The starting design was a nanobody that sat against a UspA domain-containing protein from Planctomycetaceae, using all three CDR loops and part of its framework.

Target sequence: MSGQPSSLTVVPIDFSDNTPAVLEQALLLASSPDDIRCIHVLSNQANMSPGTLWGDVDDEKRHKAVKKYFIDHYGEFNVSQNQLEVRIGSPGFVIADYAKEIKAHLIVISSHGRHGLPRLLLGSVTERVIREAHCDVYVLRTQK

Starting nanobody: EVQLVESGGGLVQAGGSLRLSCVASGITLSVELLAWYRQPPGNERDWVATIFYDLPYYADSVKGRFTVSRDNAKNTLYLQMNSLEPEDTATYYCWDGDDDIWGQGTLVTVSS

Computed backbone of the complex, before any changes:
């Protein structure tokens, strides 16, 4: 409890083309790679998909799959799966709540996610995070 | 415009192989949930295979013969179909579960 770093940096991960750039920027801004806290927010659609409930995919298996996917595809960033939090819900609110819960000092996020609309200044998740966050938000401009 | 376009269908003899491709444009394919379905002539659309992050799942009727995979760099979902049987004859559709988008389908005909 005493002496814990107060410089925790939250990095929302949506596995888009922007994810590597956001991770790189967060690593540059953080005092240590150990201060990075990644979060991925799962949709409920996997449980409610039209036409199928395939086997025994439960929340535990979903979380394990996400963590394995993260390590397999982003392991080069020296961020361990223990630094990846997985939650279910509305991404903007969940990200902001998580950052508050761990007393993060910074959230590093891209301006747009997977569904970036070029005409909009910010994606809907990023706009929500900015509105709800208790801490500073660093917004990385997305390419194209 | 957001589209999923299947290709690779055709006529093949029983025991043969085909690889189907589903290429997305206007959107990046879901990492969370992608699937293949098929509609046999005169029948309902049936689930074939799903990929959830990198975990594949298969209908019992295709298990061991079909393999689903994704190539993120090519924004493409694949279905490798081996040991094809006449019962595999159907129009095959890809589905992005995150956005609830379907392709137009590609016809596979397996002759005996």
């Amino acid at each position: 409890m005493s002496g814990q770093p107060s410089s925790l940096t939250v990095v929302p991960i949506d596995f888009s083309d922007n994810t590597p750039a956001v991770l790189e920027q967060a690593l540059l801004l953080a005092s240590s790679p150990d201060d990075i806290r990644c979060i991925h927010v799962l949709s409920n659609q996997a449980n409610m998909s039209p036409g199928t409930l395939w086997g025994d995919v439960d929340d535990e298996k979903r979380h394990k799959a996400v963590k394995k996917y993260f390590i397999d595809h982003y392991g080069e960033f020296n961020v361990s799966q223990n630094q990846l939090e997985v939650r279910i819900g509305s991404p903007g609110f969940v990200i902001a709540d998580y950052a508050k819960e761990i007393k993060a000092h910074l959230i590093v996020i891209s301006s747009h996610g997977r569904h970036g609309l070029p005409r909009l200044l910010l994606g809907s998740v990023t706009e929500r995070v900015i509105r709800e966050a208790h801490c500073d938000v660093y917004v990385l401009r997305t390419q194209k | 415009e957001v589209q999923l376009v299947e290709s690779g269908g055709g006529l093949v003899q029983a025991g043969g192989s085909l690889r189907l491709s589903c290429v997305a444009s206007g959107i990046t394919l879901s990492v969370e949930l992608l699937a293949w379905y098929r509609q046999p002539p005169g029948n309902e659309r049936d689930w074939v295979a799903t990929i959830f992050y990198d975990l594949p799942y298969y209908a019992d009727s295709v298990k061991g013969r079909f393999t689903v995979s994704r190539d993120n760099a090519k924004n493409t979902l694949y279905l490798q179909m081996n040991s094809l049987e006449p019962e595999d004859t159907a129009t095959y559709y890809c589905w992005d579960g995150d956005d609830d988008i379907w392709g137009q389908g590609t016809l596979v005909t397996v002759s005996s």

All structures and binding effects described here were computed, with none measured. Numbering runs sequentially along each chain, without an antibody scheme.

The binder's V31 and Y53 rested on a largely hydrophobic target patch formed by F15, L42, V66 and Y69. Binder residues L33, W47, T50 and Y57 gathered around target W54, while D98 and D99 in CDR3 formed salt bridges with target R114.

## Variant 1: L33M/Y53F

In CDR1, L33 had lain against target W54. In CDR2, Y53 had covered the hydrophobic patch and hydrogen-bonded to target H40. The modelled interface improved, and this variant became the parent sequence.

M33 met target A46, while F53 kept the patch and packed against target H40. Binder E32 and F52 gained packing on the patch, although a salt bridge to target R62 and a hydrogen bond to target H73 disappeared. Removing the hydroxyl may have allowed a snugger fit, but the changes were not tested separately.

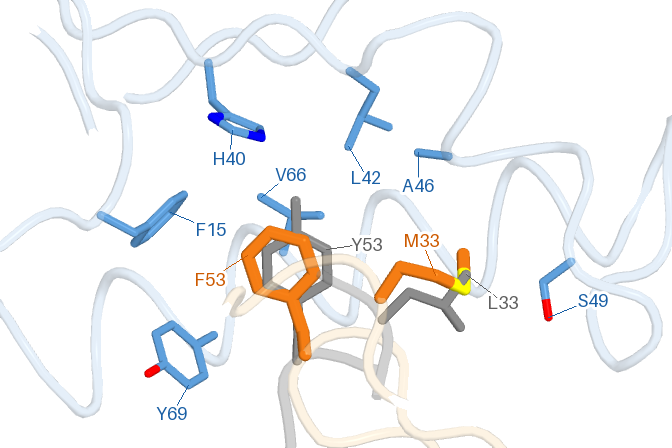
Y53F and L33M, with old side chains in gray and new ones in orange, beside target residues including F15, H40, A46 and Y69 in blue. Only one of the repeated predictions is pictured each time, with dashes for its possible hydrogen bonds; only those that persist from model to model count as bonds in the text.

## Variant 2: T28Y/E32L/F53L/D96Y

Binder T28 had hydrogen-bonded to target D17 and R114, E32 and F53 had rested on the patch, and D96 had grazed target R114. The modelled interface deteriorated sharply.

No reliable pose emerged, so there were no new contacts to interpret and no single change to blame.

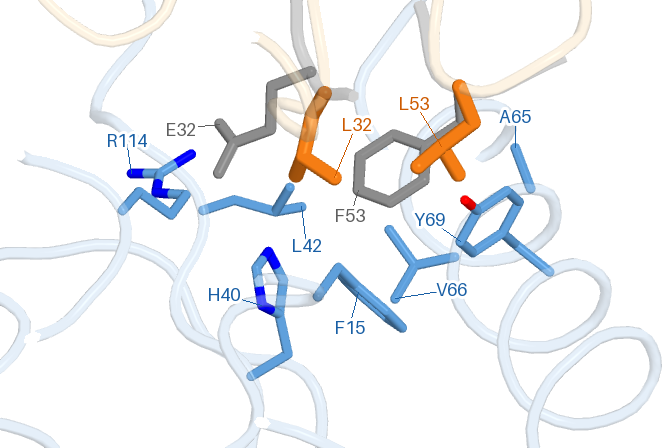
F53L and E32L with target F15, H40, L42 and Y69.

## Variant 3: F53V/D54G

Binder F53 had spanned target F15, H40, L42, V66 and Y69, while D54 had leaned on target Y69, close to the negative charge of target D72. With both side chains cut back, the modelled interface deteriorated.

V53 reached only the target's helical A65, V66 and Y69, and G54 scarcely met Y69. New CDR1 backbone hydrogen bonds to target R114 and G116 apparently could not offset the lost packing.

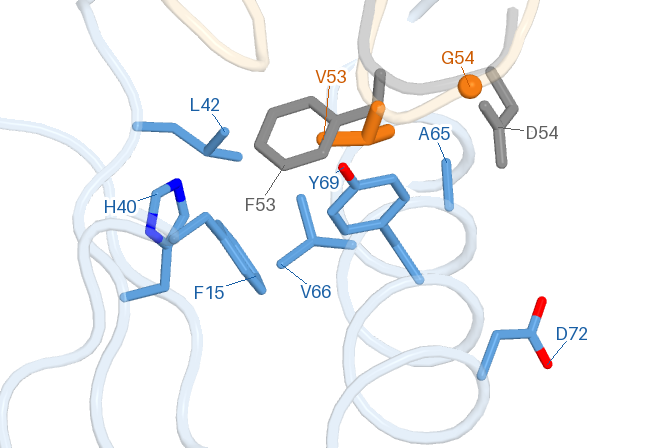
F53V and D54G near target F15, V66, Y69 and D72.

## Variant 4: I27H/F53Y

Binder I27 had only brushed target H115, whereas F53 had been seated in the patch. This pair made the modelled interface deteriorate.

H27 packed against target H115, and the polar links to target H40, R62 and H73 returned. However, binder F52 lost target L42 and V66. This mirrored variant 1, suggesting that the patch suited a plain phenyl ring better than one with a hydroxyl to accommodate.

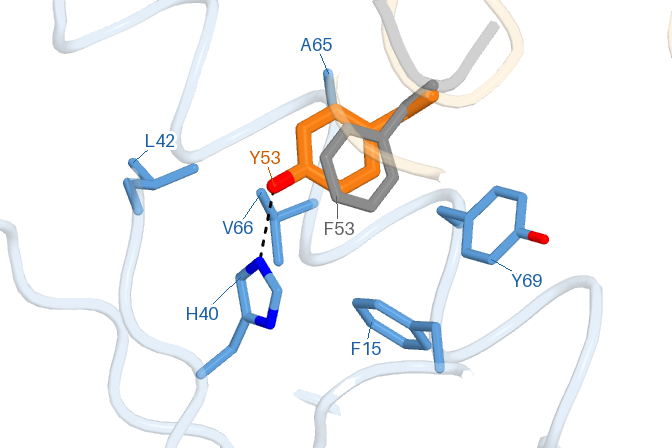
F53Y among target F15, H40, L42, A65, V66 and Y69.

## Variant 5: D54G/D99Y

Binder D54 had touched target Y69, and D99 had made a salt bridge with target R114 and a hydrogen bond to target H115. The modelled interface deteriorated relative to the parent sequence.

G54 had no lasting contact, and Y99 kept only packing against target H115. The framework's N72 also lost its hydrogen bond to target Y69. Losses at either site could have been responsible.

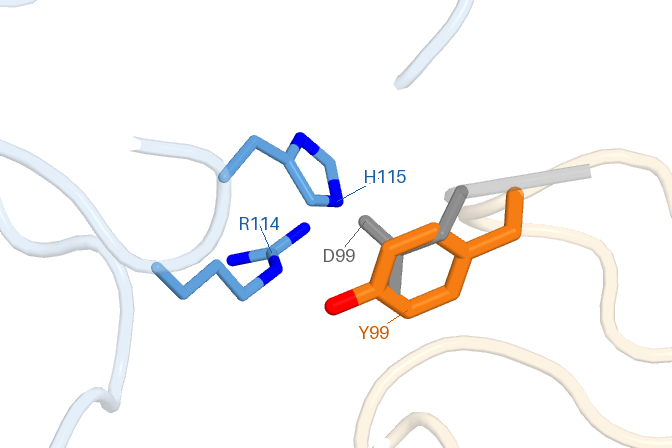
D99Y beside target R114 and H115.

## Variant 6: T28Y/L29E

Both CDR1 residues had made backbone hydrogen bonds to target R114, and T28 had also bonded to target D17. Replacing them caused the modelled interface to deteriorate.

Y28 lay against target H115. E29 reached target S16 and the backbone of D17, but brought its negative charge near that aspartate. Repulsion and a looser hold on target R114, which also lost its salt bridge to binder D99, were plausible causes.

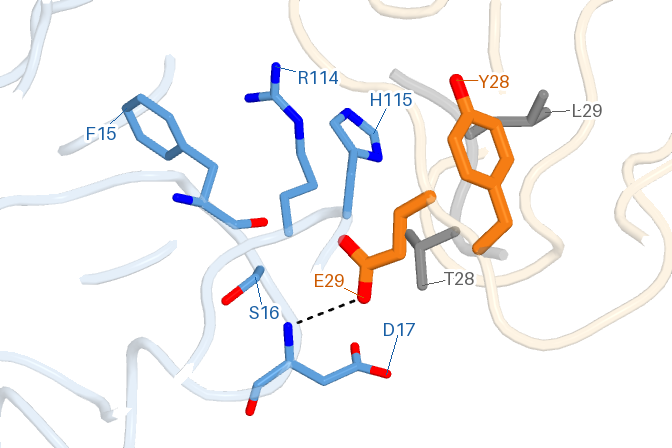
L29E and T28Y with target S16, D17, R114 and H115.

## Variant 7: E32M/L55N

Binder E32 had packed against target L42, and L55 against K61 and A65 on the target helix. A large deterioration of the modelled interface followed.

M32 merely skimmed target R114, N55 hardly reached target A65, and binder N72 lost its bond to target Y69. Neither replacement reproduced the old packing, which probably contributed.

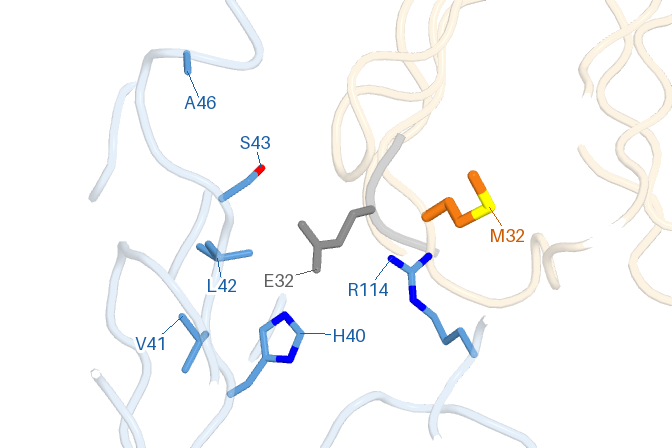
E32M near target H40, L42, S43 and R114.

## Variant 8: T28E/F53V/L55Y/Y57S

Binder T28 had bonded to target D17 and R114, F53 had filled the patch, and L55 had met target K61 and A65. Binder Y57 had lightly touched target G51, T52 and R62. The modelled interface deteriorated markedly.

Y55 and S57 both hydrogen-bonded to target D56, but V53 touched only target A65 and Y69, and E28 sat near the like-charged target D17. An underfilled patch and charge repulsion likely outweighed the new bonds.

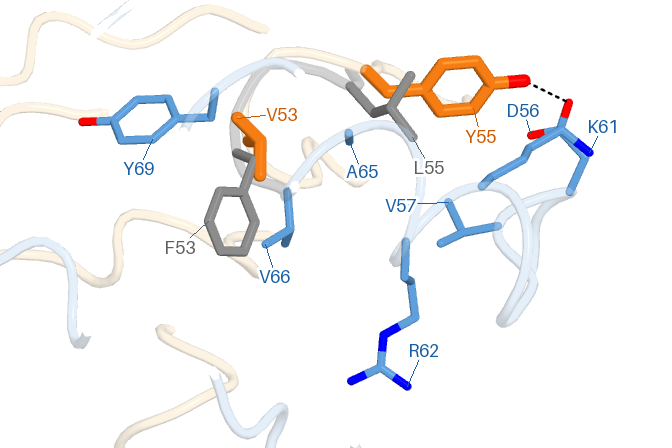
F53V and L55Y with target D56, V57, K61, A65 and Y69.

## Variant 9: M33L/L55E

Binder M33 had contacted target A46, and L55 had lain across target K61 and A65. The modelled interface was essentially unchanged, and the parent sequence was kept.

L33 returned to target W54, and E55 still met target A65. Both positions seemed tolerant of these swaps, hinting that Y53F had mattered more than L33M in variant 1.

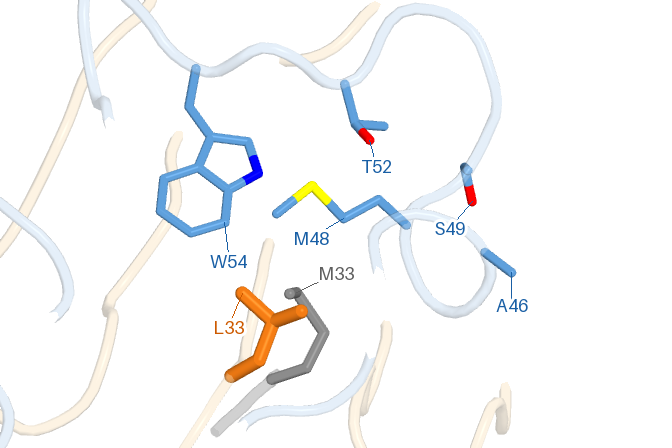
M33L near target A46, M48 and W54.

## Variant 10: G97H/D100R

Neither of these CDR3 residues had held a stable contact with the target. The modelled interface improved, and both changes joined L33M/Y53F in the parent sequence.

H97 settled against target S49 and R100 grazed target Q45, while binder D98 lost its salt bridge to target R114. Extending CDR3 onto this stretch of the target may have helped, though such modest contacts explained the gain only partly.

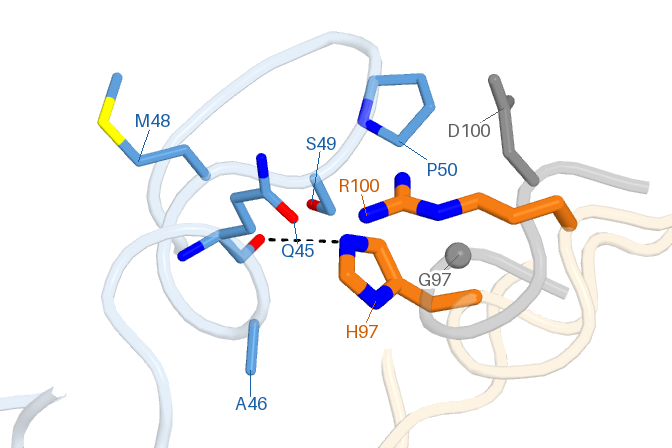
G97H and D100R beside target Q45, M48, S49 and P50.

## Variant 11: T28E/E32N/F52R/D98Y

Binder T28 had bonded to target R114, E32 had engaged target H40 and L42, and D98 had brushed target H115. Binder F52 had nestled among target L42, W54, R62, A65 and V66. Here the modelled interface deteriorated severely.

The nanobody could not be placed with confidence. An arginine in largely nonpolar surroundings near target R62 was one possible cause, but there was no dependable structure to support it.

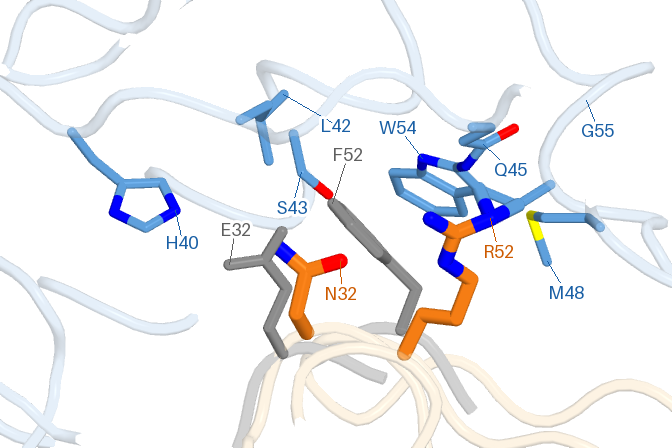
F52R and E32N with target H40, L42, S43 and W54.

## Variant 12: F52L/F53Y

Binder F52 had bridged target L42, W54 and the helix, while F53 had covered target F15, V66 and Y69. The result was a deterioration of the modelled interface.

L52 touched only target V57 and A65. Y53 again bonded to target H40, and the links to target R62 and H73 returned, but binder E32 lost target L42. As in variant 4, tyrosine's polar gains seemed to come at the expense of neighbouring packing, although F52L could also have contributed.

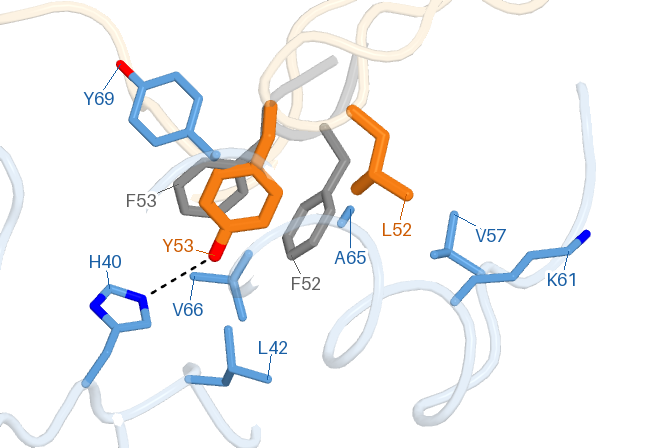
F53Y and F52L among target H40, L42, V57, A65 and Y69.

## Variant 13: F52I/L55E/D96E/D99P

Binder F52 had packed broadly from target W54 to the helix, where L55 also rested. Binder D96 had hardly reached target R114, whose salt bridge came from D99. The modelled interface improved, and all four changes entered the parent sequence.

The pose shifted. I52 met target V57, E55 skimmed target A65 and K68, and P99 grazed target H115. The longer E96 took over the salt bridge to target R114, while binder I27 packed against that loop and T28 bonded to it backbone to backbone. Better engagement of the loop may have compensated for reduced CDR2 packing, but no change could be credited individually.

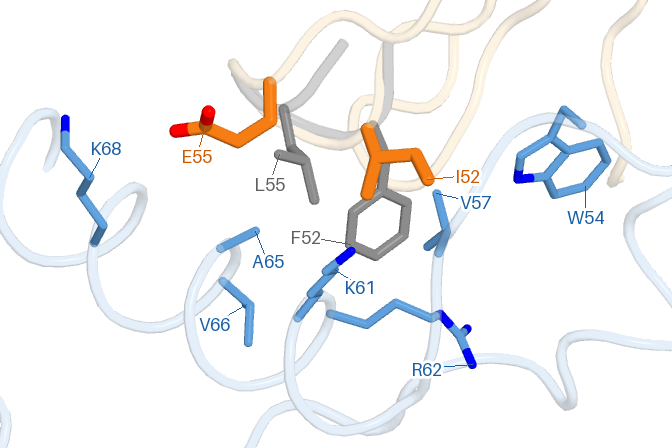
F52I and L55E with target W54, V57, A65 and K68.

## Variant 14: D54G/E96D

Binder D54 had rested on target Y69 and hydrogen-bonded to target H73, and E96 had paired with target R114. The modelled interface deteriorated.

D96 preserved the salt bridge, but G54 made no steady contact. Binder N72 lost its bond to target Y69, and T28 its bond to the backbone of target R114. Every variant containing D54G had fared worse, suggesting that the aspartate was useful despite nearby target D72, although it was never changed alone.

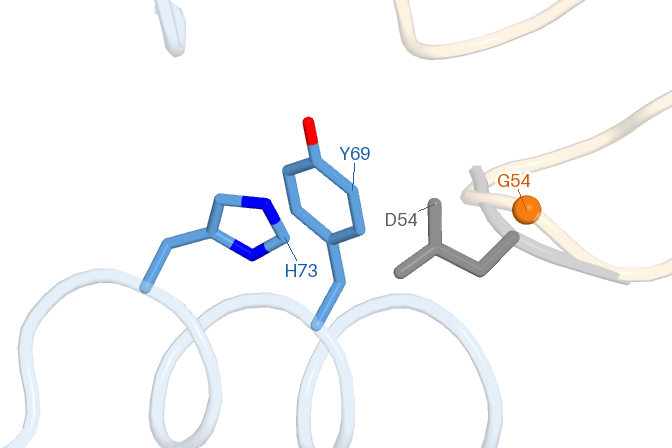
D54G beside target Y69 and H73.

## Variant 15: D98S/R100G

In the parent sequence, D98 had formed a salt bridge with target R114 and a hydrogen bond to target H115, while R100 had bonded to the backbone of target N47 and S49. With these replacements, the modelled interface deteriorated.

S98 retained only a backbone hydrogen bond to target R114, and G100 fell out of contact. The framework also lost links to target T52 and G55. CDR3 had probably been bracing the nanobody between two target regions.

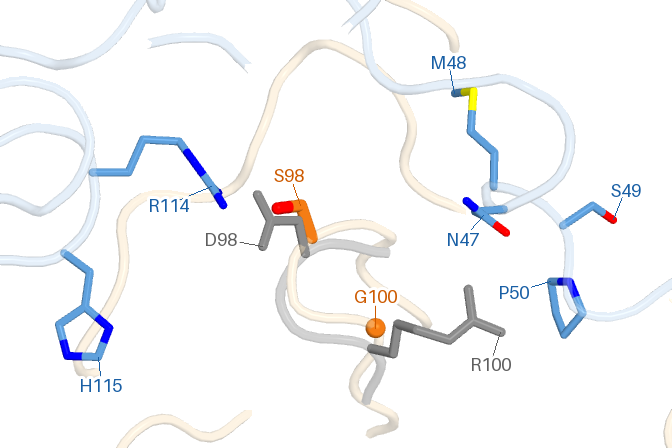
D98S and R100G with target N47, S49, R114 and H115.

## The final design

Variant 13 was the best overall, carrying L33M/F52I/Y53F/L55E/D96E/G97H/D99P/D100R. Its modelled interface was confidently predicted and had improved greatly over the start.

Final sequence: EVQLVESGGGLVQAGGSLRLSCVASGITLSVEMLAWYRQPPGNERDWVATIIFDEPYYADSVKGRFTVSRDNAKNTLYLQMNSLEPEDTATYYCWEHDPRIWGQGTLVTVSS

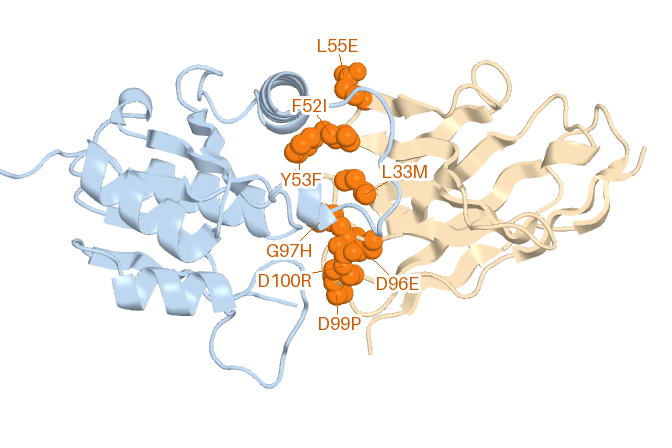
The whole final complex, with the target in pale blue, the binder in pale orange and side chains that differ from the start as orange spheres.

## What this target wants

The predictions favored phenylalanine at binder position 53, supported by V31, on the target's F15, L42, V66 and Y69 patch. At its rim, they favored keeping binder E32 against target S43 and R62, and binder D54 and N72 against target Y69.

The target's R114 and H115 loop suited acidic CDR3 side chains, finally E96 and D98, together with binder I27 and the backbone of T28. Binder H97 and R100 supplied packing and hydrogen bonds along target N47 to S49, while M33 and aromatic framework residues covered target M48, P50 and W54. Binder positions 33 and 55 allowed some variation, and position 52 accommodated hydrophobic phenylalanine or, in the shifted pose, isoleucine.

Because changes always came in groups, the warnings are inferences. The predictions disfavored tyrosine or smaller side chains at binder position 53, glycine at 54, replacing T28 or E32, acidic residues near target D17, and stripping CDR3 of its polar contacts without supplying others.